Student: A methionine sits in a loop of this target, with several antibody side chains gathered around it. What else makes up the site?

The target, an I78 family peptidase inhibitor from Pseudomonas: MENCIDLTTSVQHLIGTRYVESVKAYILEMTGLMSVIGPNDISTMDIRTDRIYVDVDEAGNISRLRIG

The starting antibody Fv: VH: QVQLQQSGPRLVRPSQTLSLTCAISGDSISTTLAMWSWIRQSPSRGLEWLGRTYYNSKWQNDYAVSVKSRITVNPDTSRNQFTLQLNSVTPEDTALYYCARVLVEGGQPRFSALGYWGQGTLVTVSS VL: QSALTQPASVSGSPGQSITISCTGTSSDIGAYNWVNWYQQHPDKAPKVLLYEVDYRPSGVSSRFSGSKSGNTASLTISGLQAEDQADYHCSSLDGNLLTVFGGGTKLTVL

Computed backbone of the complex, before any changes:
């Protein structure tokens, strides 16, 4: 069974931890991606391969990191 | 609640232009959370995505390679609708045509997924 | 010739689990997590069943689950029920960020 988050491997350990805004800089540094969209952010209406979204659960913990 | 209502002719002659309209209710075509697509379905080819229109600084389009030379998808903001034009049709363009809107979940568009679909319009291309 | 390959048909009995495959390439299914599944009953438009590999929209039963490995995505239906008899379609973005569909799978519940 393959891991569904290959471009996000360097930050997979964040799953289950609480989201805070300062984590965006860490994500950019570790992934080399161009932008991060947090759970309350607005993104441009386009599809990108260099942008990462952070999803959170009801408790505010990171539940998924996804490219889009 | 968002609803997509399709209209257009059911019979088109070969070499003519197929034109279909998708009217949007319960939302604005200009919403910042949407991309608007046309898809068709036939027994021989299954579902086939044709193209989309969306607003990012200006109205933009993406089209499937197979139809790119013949297709135009246009927004009509004054009528809250978008249209499909497919030029130079042949019998191979006979299909059930759908319009669709991108899925929105968790307050964000999920660009790869089509969350709202019209009821479909069967278009026959025949002489 | 669909860009994504699905079996033409699958069958199962009530209560069984079944899996439908969707195989693409390293530039679509293998590159990103943009695989979606649609359920389509006769004379109805497709309806999103799963998106982005394994997310379920609100209102979709937890009997439906998704996964992917390499270039192949899978839809699993557990506790098969008569109303699950339908066509199932996968989709993905391709390497040019355009949408492509699988050929569709007819599920028969026996």
């Amino acid at each position: 069974m393959e891991n569904c988050i290959d471009l996000t491997t360097s930050v997979q350990h964040l799953i289950g931890t609480r989201y805070v805004e300062s984590v965006k800089a860490y994500i950019l540094e570790m992934t080399g991606l161009m932008s991060v969209i947090g759970p309350n952010d607005i993104s441009t209406m386009d599809i990108r391969t260099d942008r990462i979204y952070v999803d959170v659960d009801e408790a505010g913990n990171i539940s998924r990191l996804r490219i889009g | 609640q968002v609803q997509l209502q399709q209209s257009g002719p059911r019979l088109v002659r070969p070499s003519q232009t197929l034109s279909l309209t998708c009217a949007i209710s319960g939302d604005s075509i200009s919403t910042t959370l949407a991309m608007w697509s046309w898809i068709r379905q036939s027994p021989s080819r299954g579902l086939e995505w044709l193209g989309r229109t969306y607003y990012n600084s200006k109205w933009q389009n993406d089209y499937a390679v197979s139809v790119k030379s013949r297709i135009t998808v246009n927004p009509d903001t004054s009528r809250n609708q978008f249209t499909l034009q497919l030029n130079s049709v042949t019998p191979e363009d006979t299909a059930l045509y759908y319009c669709a809107r991108v899925l929105v979940e968790g307050g964000q568009p999920r660009f790869s997924a089509l969350g709202y679909w019209g009821q479909g319009t069967l278009v026959t291309v025949s002489s | 010739q669909s860009a994504l390959t699905q079996p033409a048909s699958v069958s199962g009995s009530p209560g069984q689990s079944i899996t439908i495959s969707c195989t693409g390439t390293s530039s679509d299914i293998g590159a990103y997590n943009w695989v979606n599944w649609y359920q389509q009953h006769p004379d109805k438009a497709p309806k999103v069943l799963l998106y982005e590999v394994d997310y379920r929209p609100s209102g979709v039963s937890s009997r439906f689950s998704g996964s992917k490995s390499g270039n192949t995505a899978s839809l699993t239906i557990s506790g098969l029920q008569a109303e699950d008899q339908a066509d199932y379609h996968c989709s993905s973005l391709d390497g040019n960020l355009l949408t492509v569909f699988g050929g569709g799978t007819k599920l028969t519940v026996l």

Tutor: That is M45. The heavy chain covers it along with D46 and I47, while the light chain reaches C4, T49, R64 and I67. Antibody residues carry H: or L:, target residues have no prefix, and numbering is sequential along each chain. All structures and binding effects here are computed, and none is measured.

Student: H:F111H + L:L98N: keep or toss, binding-wise?

Tutor: Toss; predicted binding worsens. In CDR-H3, H:F111 lies against M45, D46 and I47. Histidine keeps I47 and reaches Y53 but gives up the other two. Position L:98 makes no lasting contact either way.

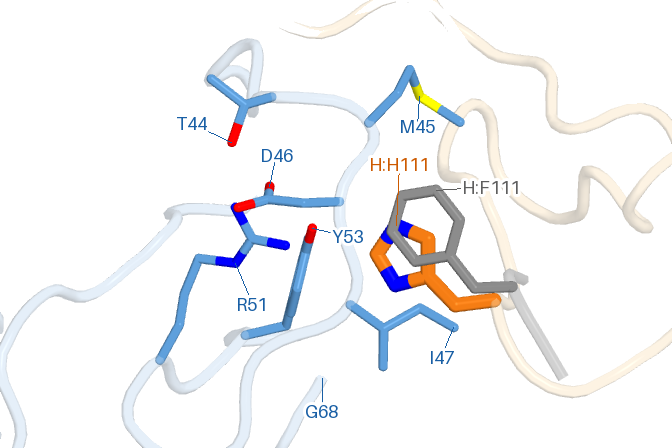
H:F111H near M45, I47 and Y53, with the old side chain gray, the new one orange and target residues blue. Dashes in these pictures mark polar contacts in a single prediction; only those that persist from model to model count as bonds in the text.

Student: Is H:R52L + H:Q108N expected to keep, gain or lose binding?

Tutor: Likely to lose a great deal. H:R52 only grazes I47, and H:Q108 rests on Y53. The candidate cannot be placed reliably on the target, so contacts cannot explain the loss.

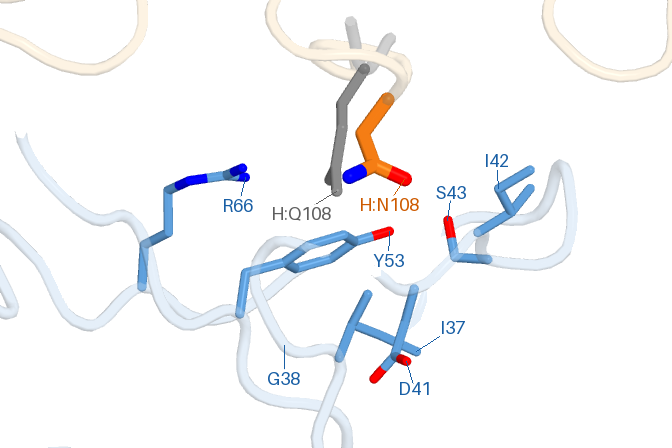
H:Q108N near G38, D41 and Y53.

Student: Would H:M35L + H:R110I tighten or loosen the grip?

Tutor: Tighten it, by prediction, so this becomes the working design. H:L35 in CDR-H1 keeps only M45 of methionine's partners. H:R110 pairs with D55 but sits near the positive R66; isoleucine gives up the salt bridge and still lies against R66. Relief of that repulsion may help, though neither swap is tried alone.

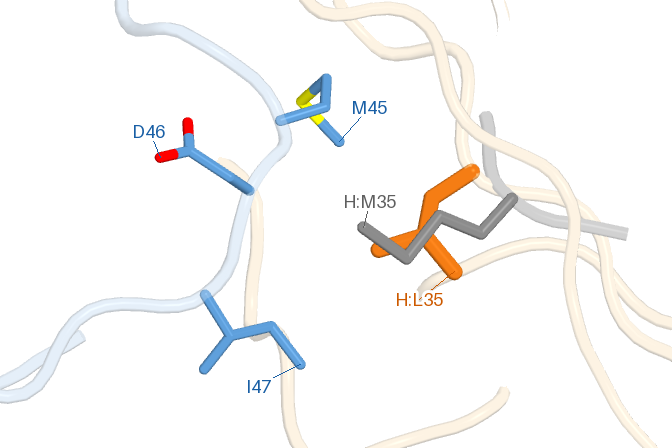
H:M35L beside M45, D46 and I47.

Student: How does predicted affinity change with H:Q108H + H:F111H?

Tutor: It falls. H:Q108 now hydrogen-bonds to the backbone of G38, P39 and D41, and histidine retains only the D41 bond. H:H111 gains a bond to the D46 backbone but loses M45 and G68.

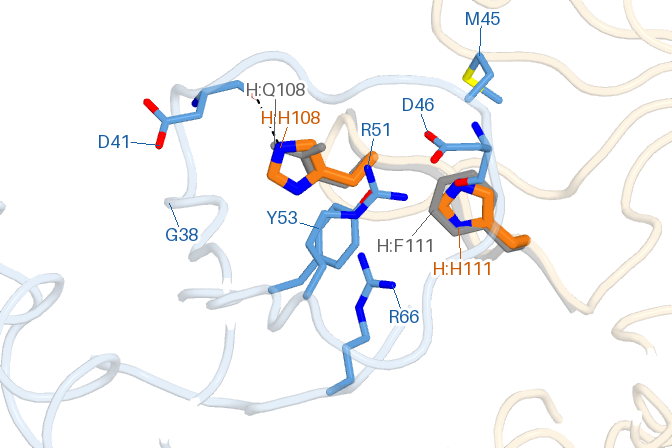
H:Q108H + H:F111H among G38, D41, M45, D46 and Y53.

Student: Could L:Y32N + L:Y51E cost the binder some grip?

Tutor: Yes, the modelled grip loosens sharply, leaving no trustworthy placement. L:Y32 leans on T49, while the framework residue L:Y51 lies against R64 and hydrogen-bonds to it. Smaller polar side chains may be unable to replace those rings.

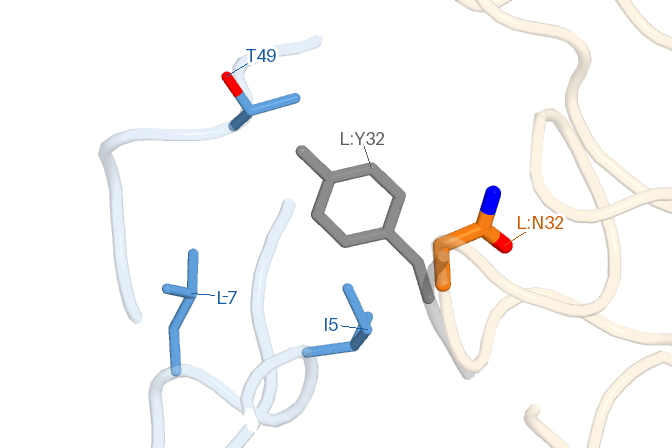
L:Y32N, overlaid on the earlier pose, near I5, L7 and T49.

Student: H:P109L + L:W34V: keep or toss?

Tutor: Toss; computed binding is far worse, and the complex is uncertain. H:P109 touches M45 and Y53 and makes a backbone hydrogen bond with R66. L:W34 covers I67 and bonds to its backbone. Losing proline's rigidity or the broad indole could each matter.

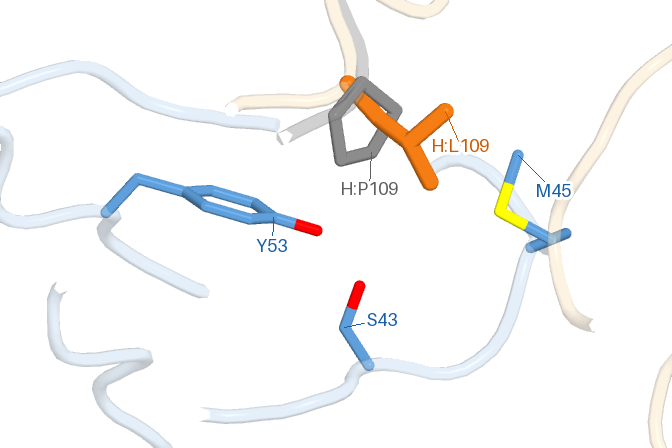
H:P109L, overlaid on the earlier pose, near S43, M45 and Y53.

Student: Should I expect H:V102P + H:Q108H to keep, gain or lose binding?

Tutor: Likely to lose it heavily. Of glutamine's backbone bonds, histidine keeps only the one to G38. Proline drops valine's faint contact with M45, and H:L35 and H:Y54 also leave M45 as H:L33 meets it, suggesting that the loops shift.

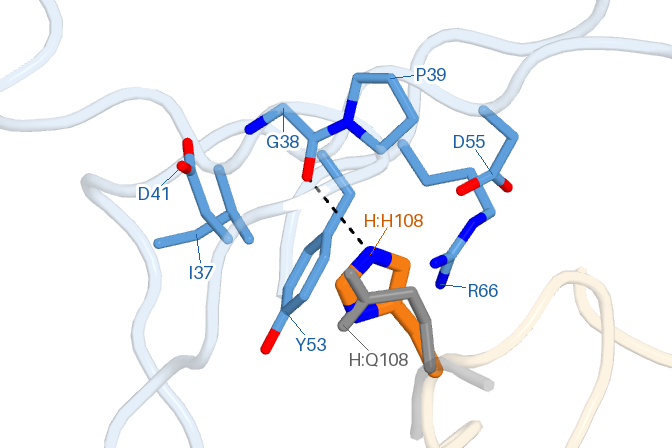
H:Q108H near G38, P39, D41 and Y53.

Student: Would H:T32S + H:F111Q tighten or loosen the grip?

Tutor: Loosen it, in the prediction. Serine loses threonine's contact with I42. Glutamine keeps I47 and hydrogen-bonds to Y53 and the D46 backbone, but leaves M45 and G68. The new polar contacts, including light-chain salt bridges, apparently do not repay the lost packing.

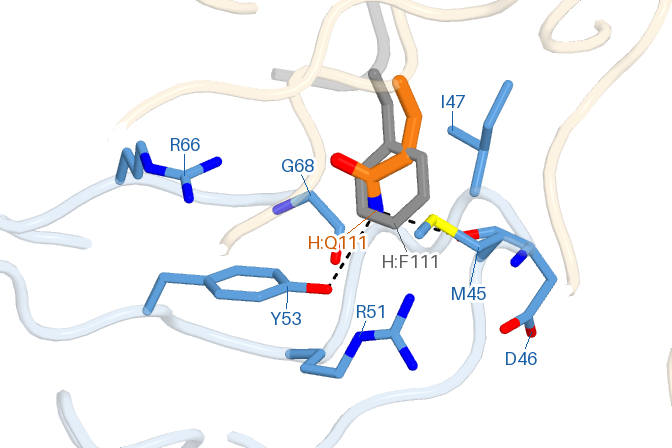
H:F111Q among M45, D46, I47 and Y53.

Student: Describe the change in predicted affinity from H:R52Y + H:Q108W.

Tutor: Predicted affinity falls steeply, with no dependable pose. Tryptophan may be too bulky where glutamine bonds to the loop backbone. But H:R52, despite only brushing I47, could have a structural role.

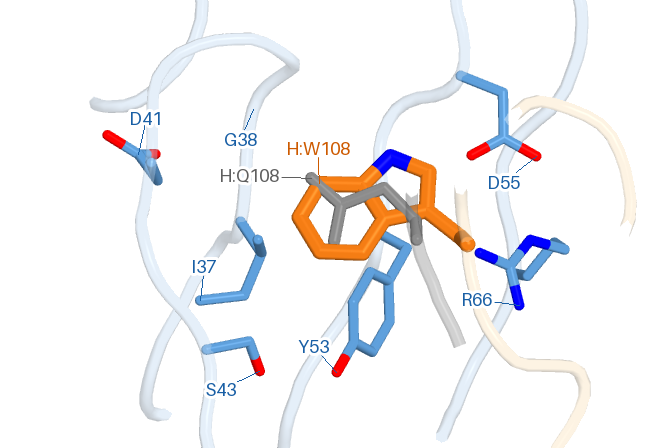
H:Q108W near G38, D41, Y53 and R66.

Student: Could H:T32W + L:A31I cost some grip?

Tutor: No, the predicted grip tightens, and both swaps join the working design. In CDR-H1, threonine reaches only I42, whereas tryptophan spans I42 and S43, plausibly burying more loop surface. In CDR-L1, alanine skims I5, and isoleucine skims N3 and C4 too. Either swap could contribute.

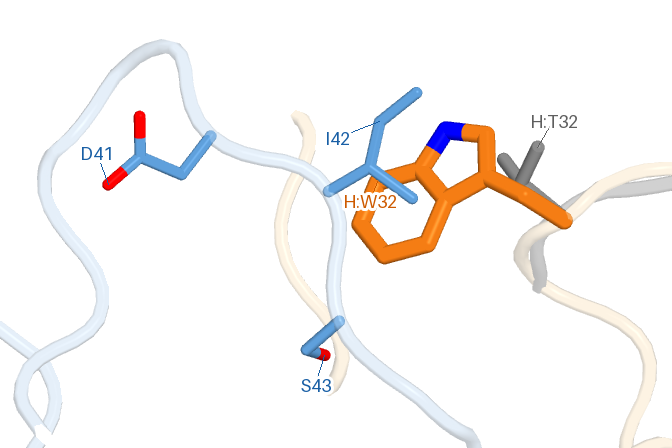
H:T32W beside D41, I42 and S43.

Student: H:V102W + H:F111S: keep or toss?

Tutor: Toss; predicted binding worsens greatly. H:W102 settles against M45, but serine holds only I47, abandoning M45, Y53 and G68. H:W32 also comes away from I42 and S43. Added bulk nearby does not seem to replace the phenyl ring.

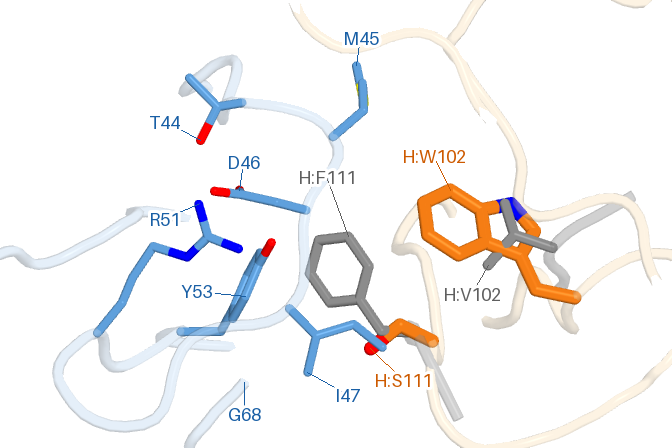
H:V102W + H:F111S around M45, I47, Y53 and G68.

Student: Is H:W32Y + H:A34Y expected to keep, gain or lose binding?

Tutor: Likely to lose much of it. The tryptophan covering I42 and S43 goes, and a large ring replaces an alanine at the edge of M45. Crowding is possible, but there is no reliable pose to confirm it.

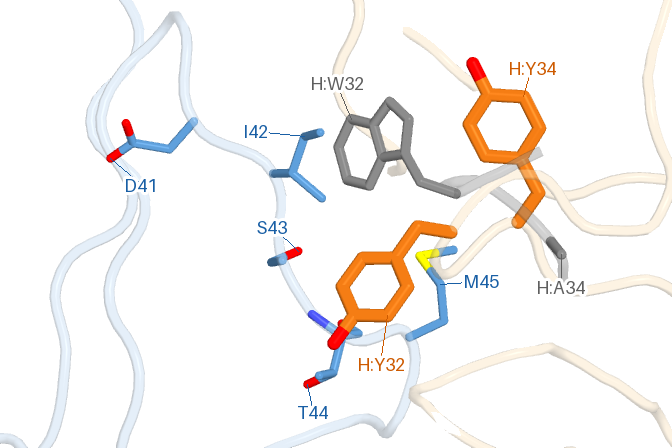
H:W32Y + H:A34Y, overlaid on the earlier pose, near I42, S43 and M45.

Student: Would L:I31T + L:Y55E tighten or loosen the grip?

Tutor: Loosen it markedly, as modelled. Threonine brushes only C4. In CDR-L2, L:Y55 lies along R64 and hydrogen-bonds to it; glutamate stays in contact but loses the bond. Opposite charges might be expected to pair, yet no salt bridge appears there.

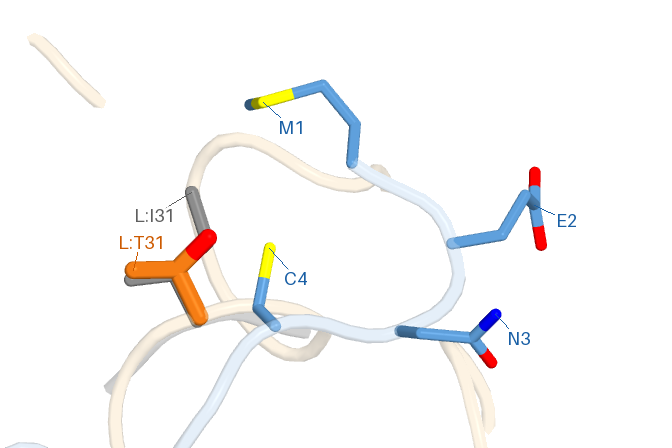
L:I31T near E2, N3 and C4.

Student: What happens to predicted affinity with H:Y55Q + L:E52S?

Tutor: It falls. Position H:55 hardly meets M45 with either side chain. L:S52 loses the backbone hydrogen bond to R64, and it removes a negative charge near the target's arginines, which may matter too. H:L35 also slips off M45.

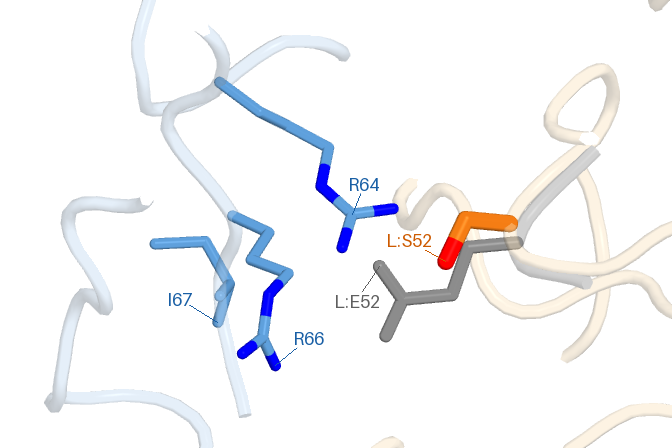
L:E52S near R64, R66 and I67.

Student: Could H:F111H + L:W34F cost some grip?

Tutor: Yes, the computed grip loosens. Histidine loses G68 but keeps M45, I47 and Y53, adding bonds to R51 and the T44 backbone. L:F34 still meets T49 but, lacking the indole NH, makes no bond to the I67 backbone. The blame cannot be divided.

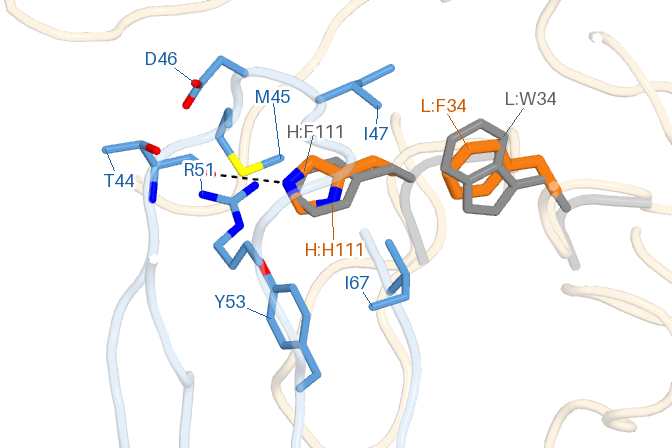
H:F111H + L:W34F among T44, M45, R51, Y53 and I67.

Student: Which design comes out best overall?

Tutor: The one carrying H:T32W + H:M35L + H:R110I + L:A31I. It is predicted to bind far better than the start, with a confidently modelled interface.

Its sequence: VH: QVQLQQSGPRLVRPSQTLSLTCAISGDSISTWLALWSWIRQSPSRGLEWLGRTYYNSKWQNDYAVSVKSRITVNPDTSRNQFTLQLNSVTPEDTALYYCARVLVEGGQPIFSALGYWGQGTLVTVSS VL: QSALTQPASVSGSPGQSITISCTGTSSDIGIYNWVNWYQQHPDKAPKVLLYEVDYRPSGVSSRFSGSKSGNTASLTISGLQAEDQADYHCSSLDGNLLTVFGGGTKLTVL

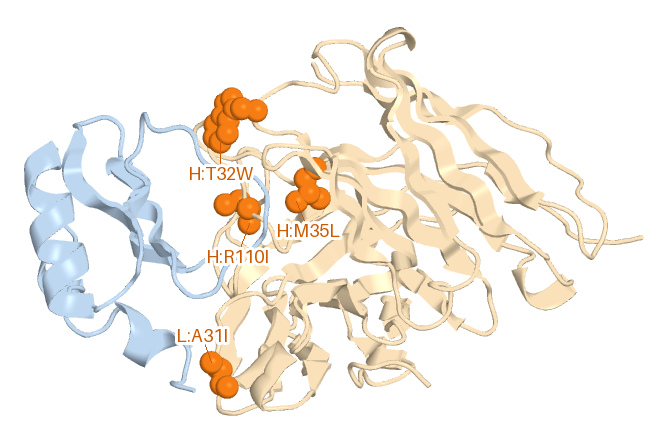
The whole final complex, with the target pale blue, the binder pale orange and side chains that differ from the start as orange spheres.

Student: So what does this target want from a binder?

Tutor: The predictions favor nonpolar and aromatic cover along the loop from I42 to I47. That means tryptophan at H:32, leucine at H:35, tyrosine at H:54, proline at H:109 and phenylalanine at H:111, with L:L93 and L:L97 against I47. Beside R66, they favor an uncharged isoleucine at H:110.

They also favor well-placed hydrogen bonds to the target's backbone, from H:Q108 to G38, P39 and D41, and from L:W34 to I67. L:Y32 supplies a ring against L7, T49 and I67, while L:E52, L:D54 and L:Y55 surround R64 with acids and an aromatic ring.

Every swap comes paired, so lessons about single positions remain inferences. Still, the predictions argue against polar replacements for H:F111, against exchanging H:Q108 for a shorter amide or a ring, and against shrinking the light chain's interface aromatics.